# Reading a minibinder interface on an SRPBCC protein

The target is an SRPBCC domain-containing protein from Pinibacter, possibly just one domain of it.

Target sequence: MELPVKATVTHSFAAPAEKVFDAWFDPAMISRFMFGPQLRDEQIISIHPGRKVGDSFSFVVRRQGNDYDHIGEYVEIDKPKRLVFTWAVRQDLPAKSQIVIDIEPRGTGCFMTLTHEMAKEAENFTEQAKAAWSKMLNALDGAAS

Starting minibinder, 63 residues: MTEEEILEYLKKNGRKTSDEEKEDLMKFYRDFVKKYGEGSPDFKEKFLRKLAVILLILTLIYS

This is the structural model for those sequences.
């Protein structure tokens, strides 16, 4: 599936690259920066990250009585520099996207570039996607500090 | 497909939609009809596949 639409955000983190990277695999951190009532009107139902390339993950939240199962597969894991995984909602399959994360150490902290790669039909949503990811990365910075 | 059928599909997939979202989805449907025509044998299936991409993104940007 071609994913020509890109939404890219960056963030400078106070925490070192290893800690910021590990947060993407930690259910407690995911529950603080990606999902939960501090971010949206939603309830976390379950958070099951994988561990290695080829593993799947599943993050389920409930919003106004509807469950959304965020799923994907890890494509690249090069700790702490790079993480690539697919991003979809089970209920909307076969629609899927991809998240590409590059992390560069900067002094005692690090600098992340996150790109959400999406299908052509998403072309009018790049600014909103950027805003959503920026909010989550701000939360990650707070949680990892 | 009618507006009612689209909204019923969204409801069956556990989605509540705002009036603004409904307008956007109906515009997407009308544009799709102009491009492909409702008479094609797999029109509904093709439309629902494209709609799924929009729904994926709407789930991300929910606030």
């Amino acid at each position: 599936m071609e994913l020509p639409v890109k939404a890219t955000v960056t963030h400078s983190f106070a925490a070192p690259a290893e800690k910021v990277f590990d947060a993407w695999f930690d259910p407690a951190m995911i529950s603080r920066f990606m999902f939960g009532p501090q971010l949206r009107d939603e309830q976390i139902i379950s958070i099951h990250p994988g561990r290695k390339v080829g593993d799947s993950f599943s993050f389920v939240v409930r919003r106004q009585g509807n469950d959304y199962d965020h799923i994907g597969e890890y494509v690249e894991i090069d700790k702490p520099k790079r993480l690539v995984f697919t991003w979809a909602v089970r209920q909307d399959l076969p629609a899927k996207s991809q998240i590409v994360i590059d992390i560069e150490p900067r002094g005692t902290g690090c600098f992340m570039t996150l790109t959400h790669e999406m299908a052509k039909e998403a072309e009018n949503f790049t600014e909103q996607a950027k805003a959503a990811w920026s909010k989550m990365l701000n939360a990650l910075d707070g949680a990892a500090s | 497909m009618t507006e009612e059928e689209i909204l019923e599909y969204l409801k069956k997939n556990g989605r509540k939609t705002s009036d603004e979202e409904k307008e956007d989805l109906m515009k997407f449907y009308r544009d799709f009809v102009k491009k492909y025509g409702e008479g094609s044998p797999d029109f509904k299936e093709k439309f629902l596949r494209k709609l799924a991409v929009i729904l994926l993104i709407l789930t991300l940007i929910y606030s």

The target's site combines strand residues (R63, Y68, V89, M118), loop residues (D92, E121, F125) and a helix bearing Q128. The starting binder meets it with helix 3, its tail and the loop after helix 1.

Nothing here is measured in a lab: the structures are computed, and each effect is judged by how a structure prediction model rates the interface. Every mutation is in the binder, and each round is built on and compared with the running best.

## Helix 3 and its surroundings

Round 1: what does L56F+L58I+Y62M do?

Prediction: it is expected to reduce affinity greatly. Binder L56 starts against target A88, V89, A95 and K96, binder L58 grazes target F125, and the tail's Y62 lies against target R40 and R63. The mutant cannot be placed reliably, so its contacts cannot tell us which change matters.

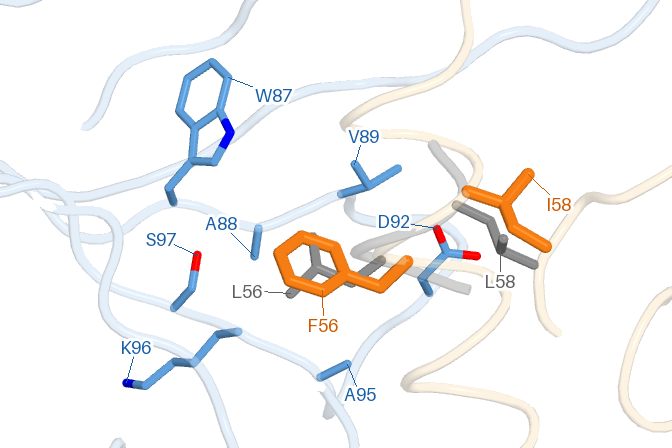
L56F+L58I, with old side chains gray, new ones orange, and target residues including A88, V89 and K96 blue. Throughout, dashed lines are the polar contacts of just the one model drawn; the discussion ignores those that don't recur across predictions.

Round 2: how does N13R+L56M+S63N fare?

Prediction: it ranks higher and becomes the running best. On helix 1, R13 forms a salt bridge with target D92 and hydrogen bonds to the nearby backbone, where asparagine only brushed target Q91. Binder M56 keeps most of leucine's packing and adds a backbone hydrogen bond to target D92, while the tail's N63 just reaches target K135. Pairing opposite charges plausibly helps, though no mutation is isolated.

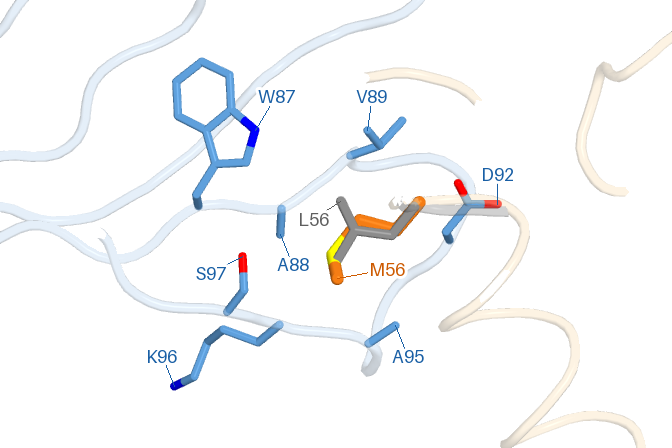
L56M with target A88, D92, A95 and K96.

Round 3: what follows from V33A+L58M?

Prediction: the pair is computed to be favorable and is carried forward. Binder position 33, on helix 2, makes no lasting contact either way. M58 on helix 3 rests against target F125, which leucine hardly reached. Flexible methionine may fit the aromatic ring better, even though binder R13 and I57 lose some contacts.

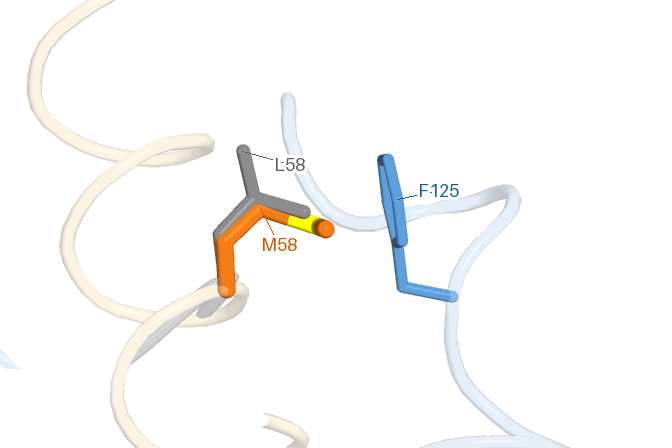
L58M with target F125.

Round 4: does E21Q+I61V change the picture?

Prediction: the design ranks about the same, so the running best stays. Binder position 21, on helix 2, remains off the interface, and valine at 61 touches target Q128 as isoleucine does. That contact seems not to need the extra carbon.

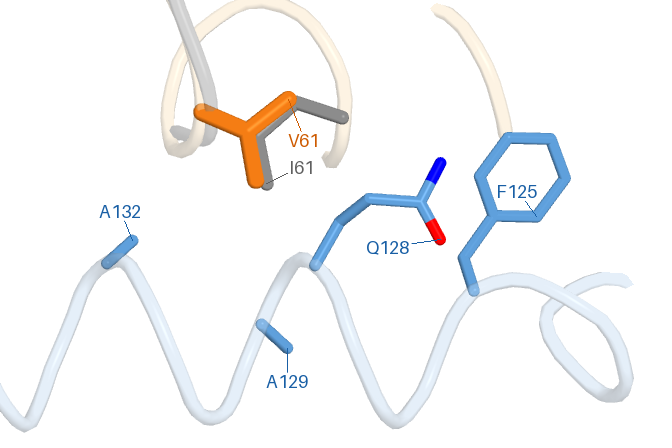
I61V with target F125, Q128, A129 and A132.

Round 5: what about L55I+I57E, both on helix 3?

Prediction: the pair is computed to be strongly unfavorable. Binder position 55 skims target D92 as before. I57 lies against target M118 and F125, whereas glutamate loses the ring contact and hydrogen bonds to target H116. One new bond probably cannot repay the cost of putting a charge among nonpolar side chains.

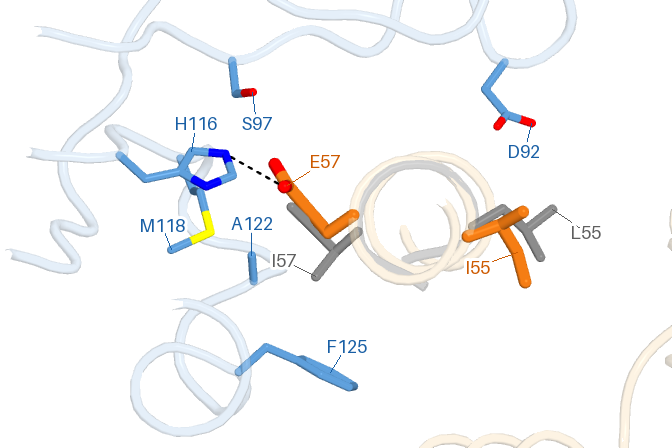
L55I+I57E with target D92, H116, M118 and F125.

## The first loop, helix 3 and the tail

Round 6: where does R15K+K50P+I54L+I61R land?

Prediction: it ranks far lower. Beforehand, the binder loop's R15 lies on target Y68 and pairs with target D92, while binder K50, I54 and I61 meet target E121, F125 and Q128, respectively. No trustworthy arrangement emerges for the mutant. Proline may disturb helix 3, but any of these changes could contribute.

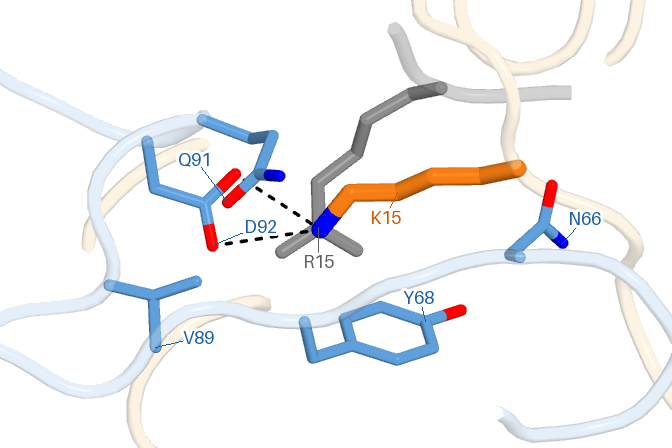
R15K with target N66, Y68 and D92.

Round 7: what is the effect of R49N+I57V+I61L+Y62H?

Prediction: affinity is expected to stay about level, and the set is not kept. Binder N49 gives up arginine's salt bridge to target E121, while V57 preserves packing with target M118 and F125. Binder L61 extends to target A129 and A132, and H62 hydrogen bonds to target R63 and reaches target M136. Gains and losses may cancel.

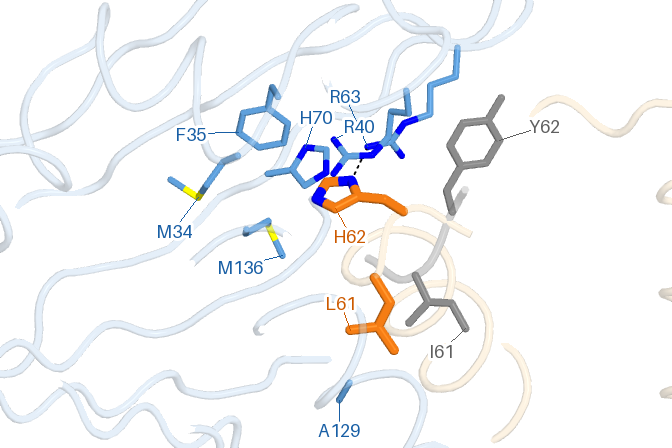
I61L+Y62H with target R40, R63, A129 and M136.

Round 8: how does D24I+Y36M+L55E+T59V compare?

Prediction: it is expected to enhance affinity and becomes the running best. Binder V59 retains threonine's backbone hydrogen bond to target R63 and its packing with target Y68 and V89, but loses target H70. Valine may suit those largely nonpolar neighbors. On helix 2, neither I24 nor M36 holds a contact, though binder F28 now meets target F125. Binder E55 puts a negative charge beside target D92, normally a liability, so the contacts explain the gain only partly.

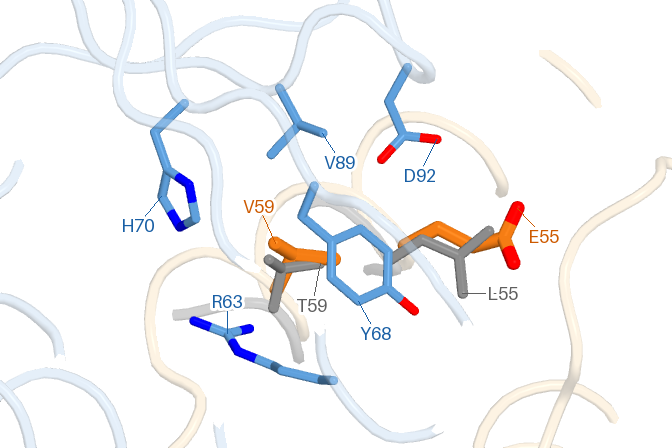
L55E+T59V with target R63, Y68, V89 and D92.

Round 9: what happens with R15Q+K16V+E55D?

Prediction: the design ranks far lower. In the binder loop, Q15 loses arginine's salt bridge to target D92 and most contact with target Y68, and V16 lacks lysine's backbone hydrogen bond to target N66. Binder D55 presses its like charge against target D92. A loosened loop and charge repulsion are both plausible causes.

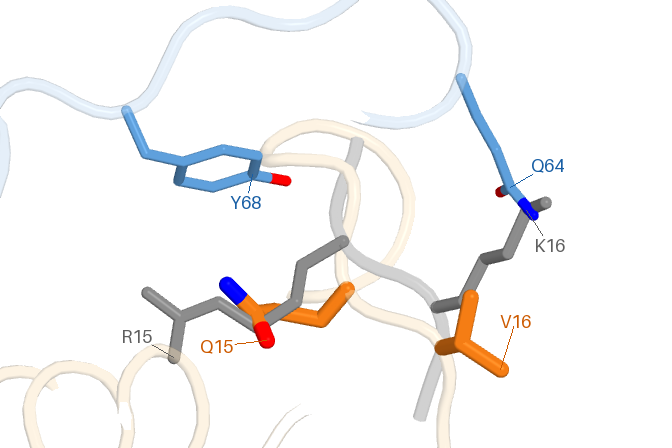
R15Q+K16V with target Q64 and Y68, the old binder laid onto the new pose.

## Around the target's F125 and N66

Round 10: which way does E55Y+M58A move the design?

Prediction: it is computed to be unfavorable. Binder Y55 removes the like charge near target D92 but scarcely touches that residue. Binder A58 gives up methionine's packing with target F125, and binder F28 leaves that ring too. Uncovering the ring may cost more than charge relief returns.

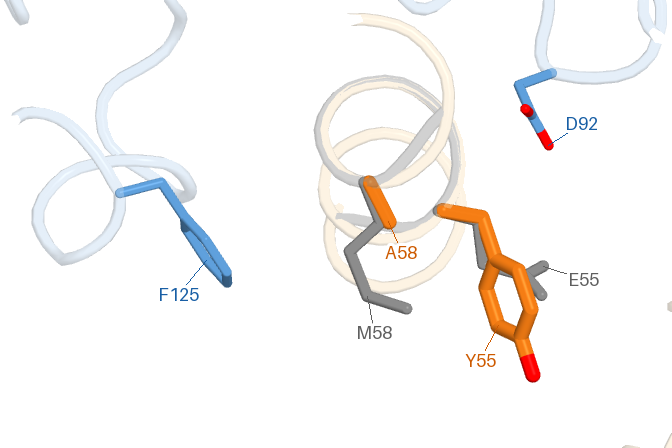
E55Y+M58A with target D92 and F125.

Round 11: what does K16L+F28M bring?

Prediction: it is expected to reduce affinity sharply. Binder L16 loses the backbone hydrogen bond to target N66, and M28 loses phenylalanine's contact with target F125. Leucine has the same backbone groups as lysine, so the side chain may influence how the loop sits. Either loss could matter.

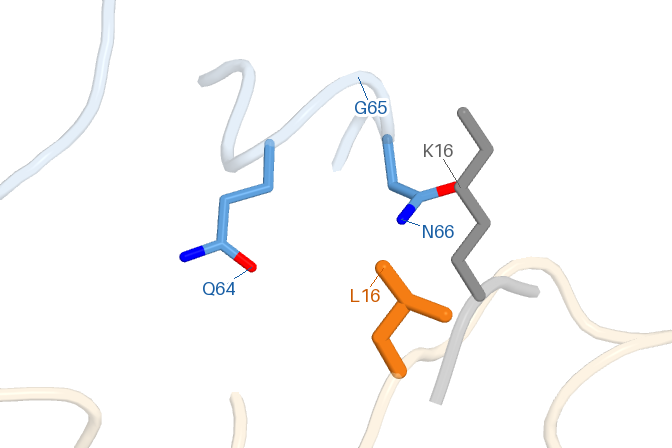
K16L with target Q64, G65 and N66.

Round 12: how about R15Y+K16F+E55P+I57V?

Prediction: this set is computed to be highly unfavorable. It replaces the binder loop residues that hold target N66, Y68 and D92, and puts proline, which lacks a backbone hydrogen bond donor, inside helix 3. These are likelier causes than I57V, part of a neutral set in round 7, but the mutant's placement is too uncertain to show new contacts.

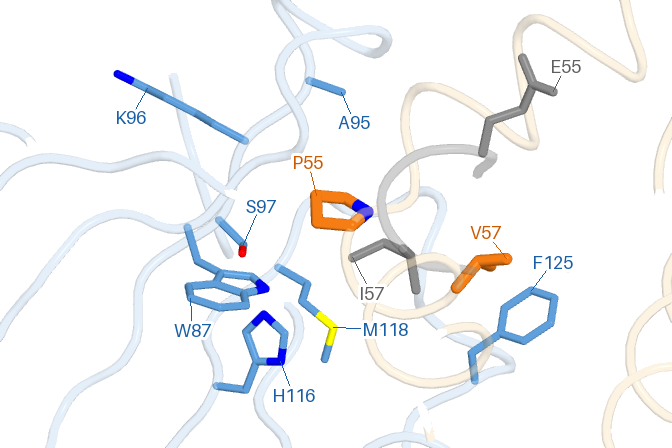
E55P+I57V with target H116, M118 and F125.

Round 13: what comes of E38P+I54V?

Prediction: the design ranks higher and takes over as the running best. Binder position 38 sits in a loop, with no stable target contact before or after. On helix 3, V54 keeps target F125 but releases target E121. Meanwhile binder I24 settles onto target F125, and binder F28 shifts from that ring to target E121. A smaller side chain or a stiffer loop may let helix 2 seat differently.

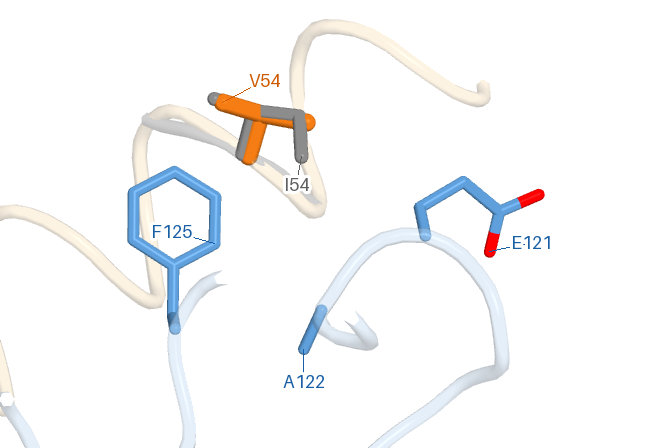
I54V with target E121, A122 and F125.

## Around the target's R63 and Y68

Round 14: how does K16L+I57L+V59M+N63W perform?

Prediction: it ranks much lower. Binder L57 and M59 keep their predecessors' partners, but L16 again loses the bond to target N66. At the binder's tip, asparagine's hydrogen bonds to target K135 and contact with target A132 give way to tryptophan lying against target R40 and R63. Losing polar anchors in both loop and tail may explain the drop.

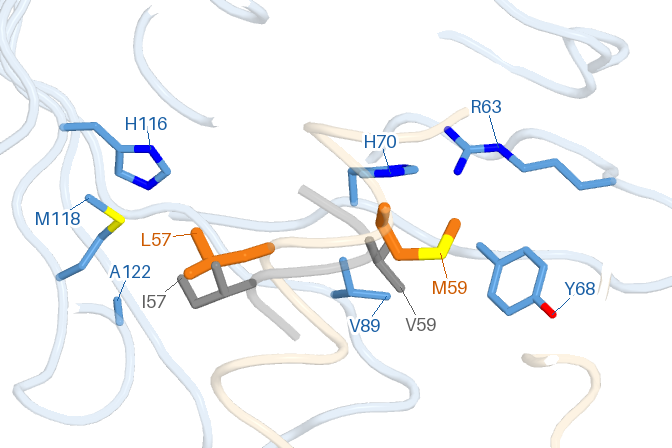
I57L+V59M with target R63, Y68, V89 and M118.

Round 15: what should we expect of R15K+I24M+A52V+Y62F?

Prediction: it is expected to reduce affinity markedly. Although still positive, binder K15 loses the salt bridge to target D92 and only brushes target Y68, and binder K16 lets go of target N66. Binder M24 leaves target F125, V52 fits closer to target D92, and F62 keeps tyrosine's contacts. Arginine's flat, charged end may do a double job that lysine cannot, though the change is not isolated.

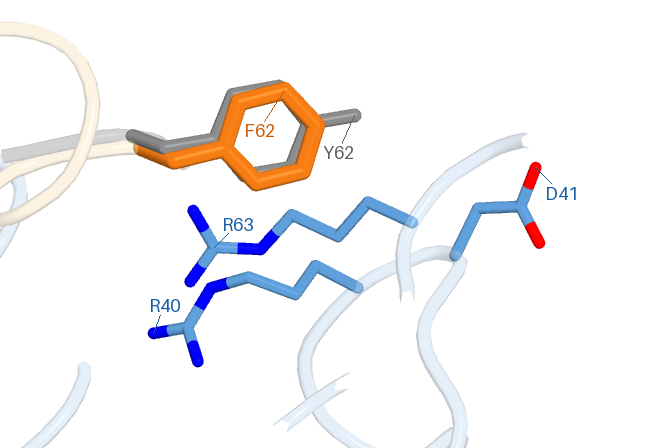
Y62F with target R40, D41 and R63.

Round 16: where does K16I+I24E+K46V+V59T fall in the ranking?

Prediction: it ranks lower, leaving the running best unchanged. Binder I16 loses the bond to target N66, and charged E24 hardly meets target F125, where isoleucine packed. Binder position 46, on helix 3, stays out of contact, while T59 regains target H70. The losses in the loop and at the ring probably outweigh that gain.

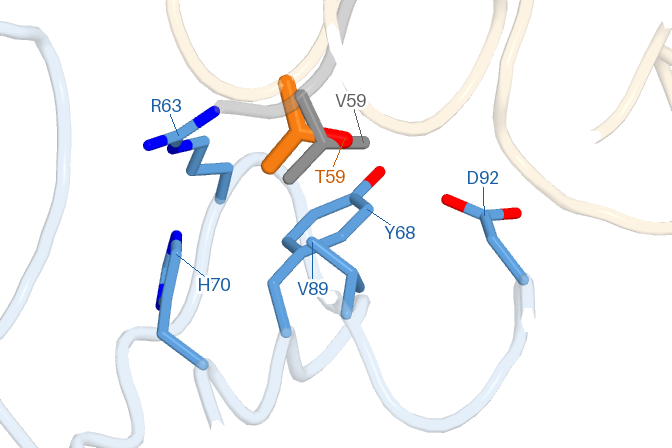
V59T with target R63, Y68, H70 and V89.

## The whole interface

The overall best comes from round 13 and ranks far higher than the start, with a confidently predicted interface. It carries N13R+D24I+V33A+Y36M+E38P+I54V+L55E+L56M+L58M+T59V+S63N.

Final sequence: MTEEEILEYLKKRGRKTSDEEKEILMKFYRDFAKKMGPGSPDFKEKFLRKLAVVEMIMVLIYN

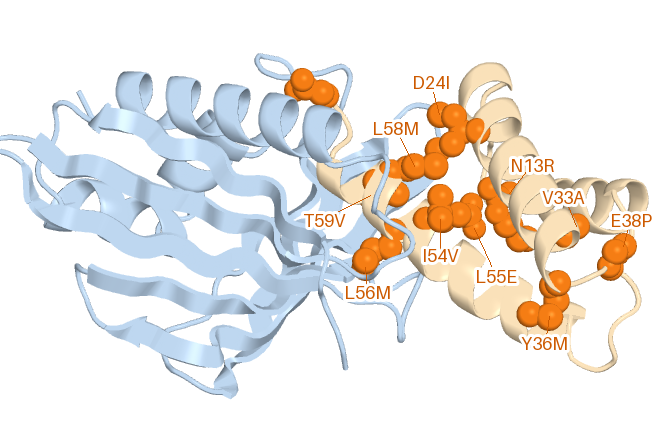
The final complex, with the target pale blue, the binder pale orange and side chains that differ from the start as orange spheres.

The predictions favor a nonpolar face on binder helix 3: M56 and L60 against target A88 and V89, V59 against target Y68, and I57 against target M118. They also favor surrounding target F125 with nonpolar side chains, here binder I24, V54, I57, M58 and I61.

Around that core, they favor polar anchors: binder R15 at target Y68 and D92, the backbone of binder K16 at target N66, binder K50 at target E121, and the binder's Y62 and N63 at target R40 and K135, respectively.

They disfavor every tested set that replaces binder R15 or K16, along with sets that put proline in helix 3, glutamate at binder position 57 or alanine at 58. Because the mutations always come in groups, each preference for a single position remains an inference.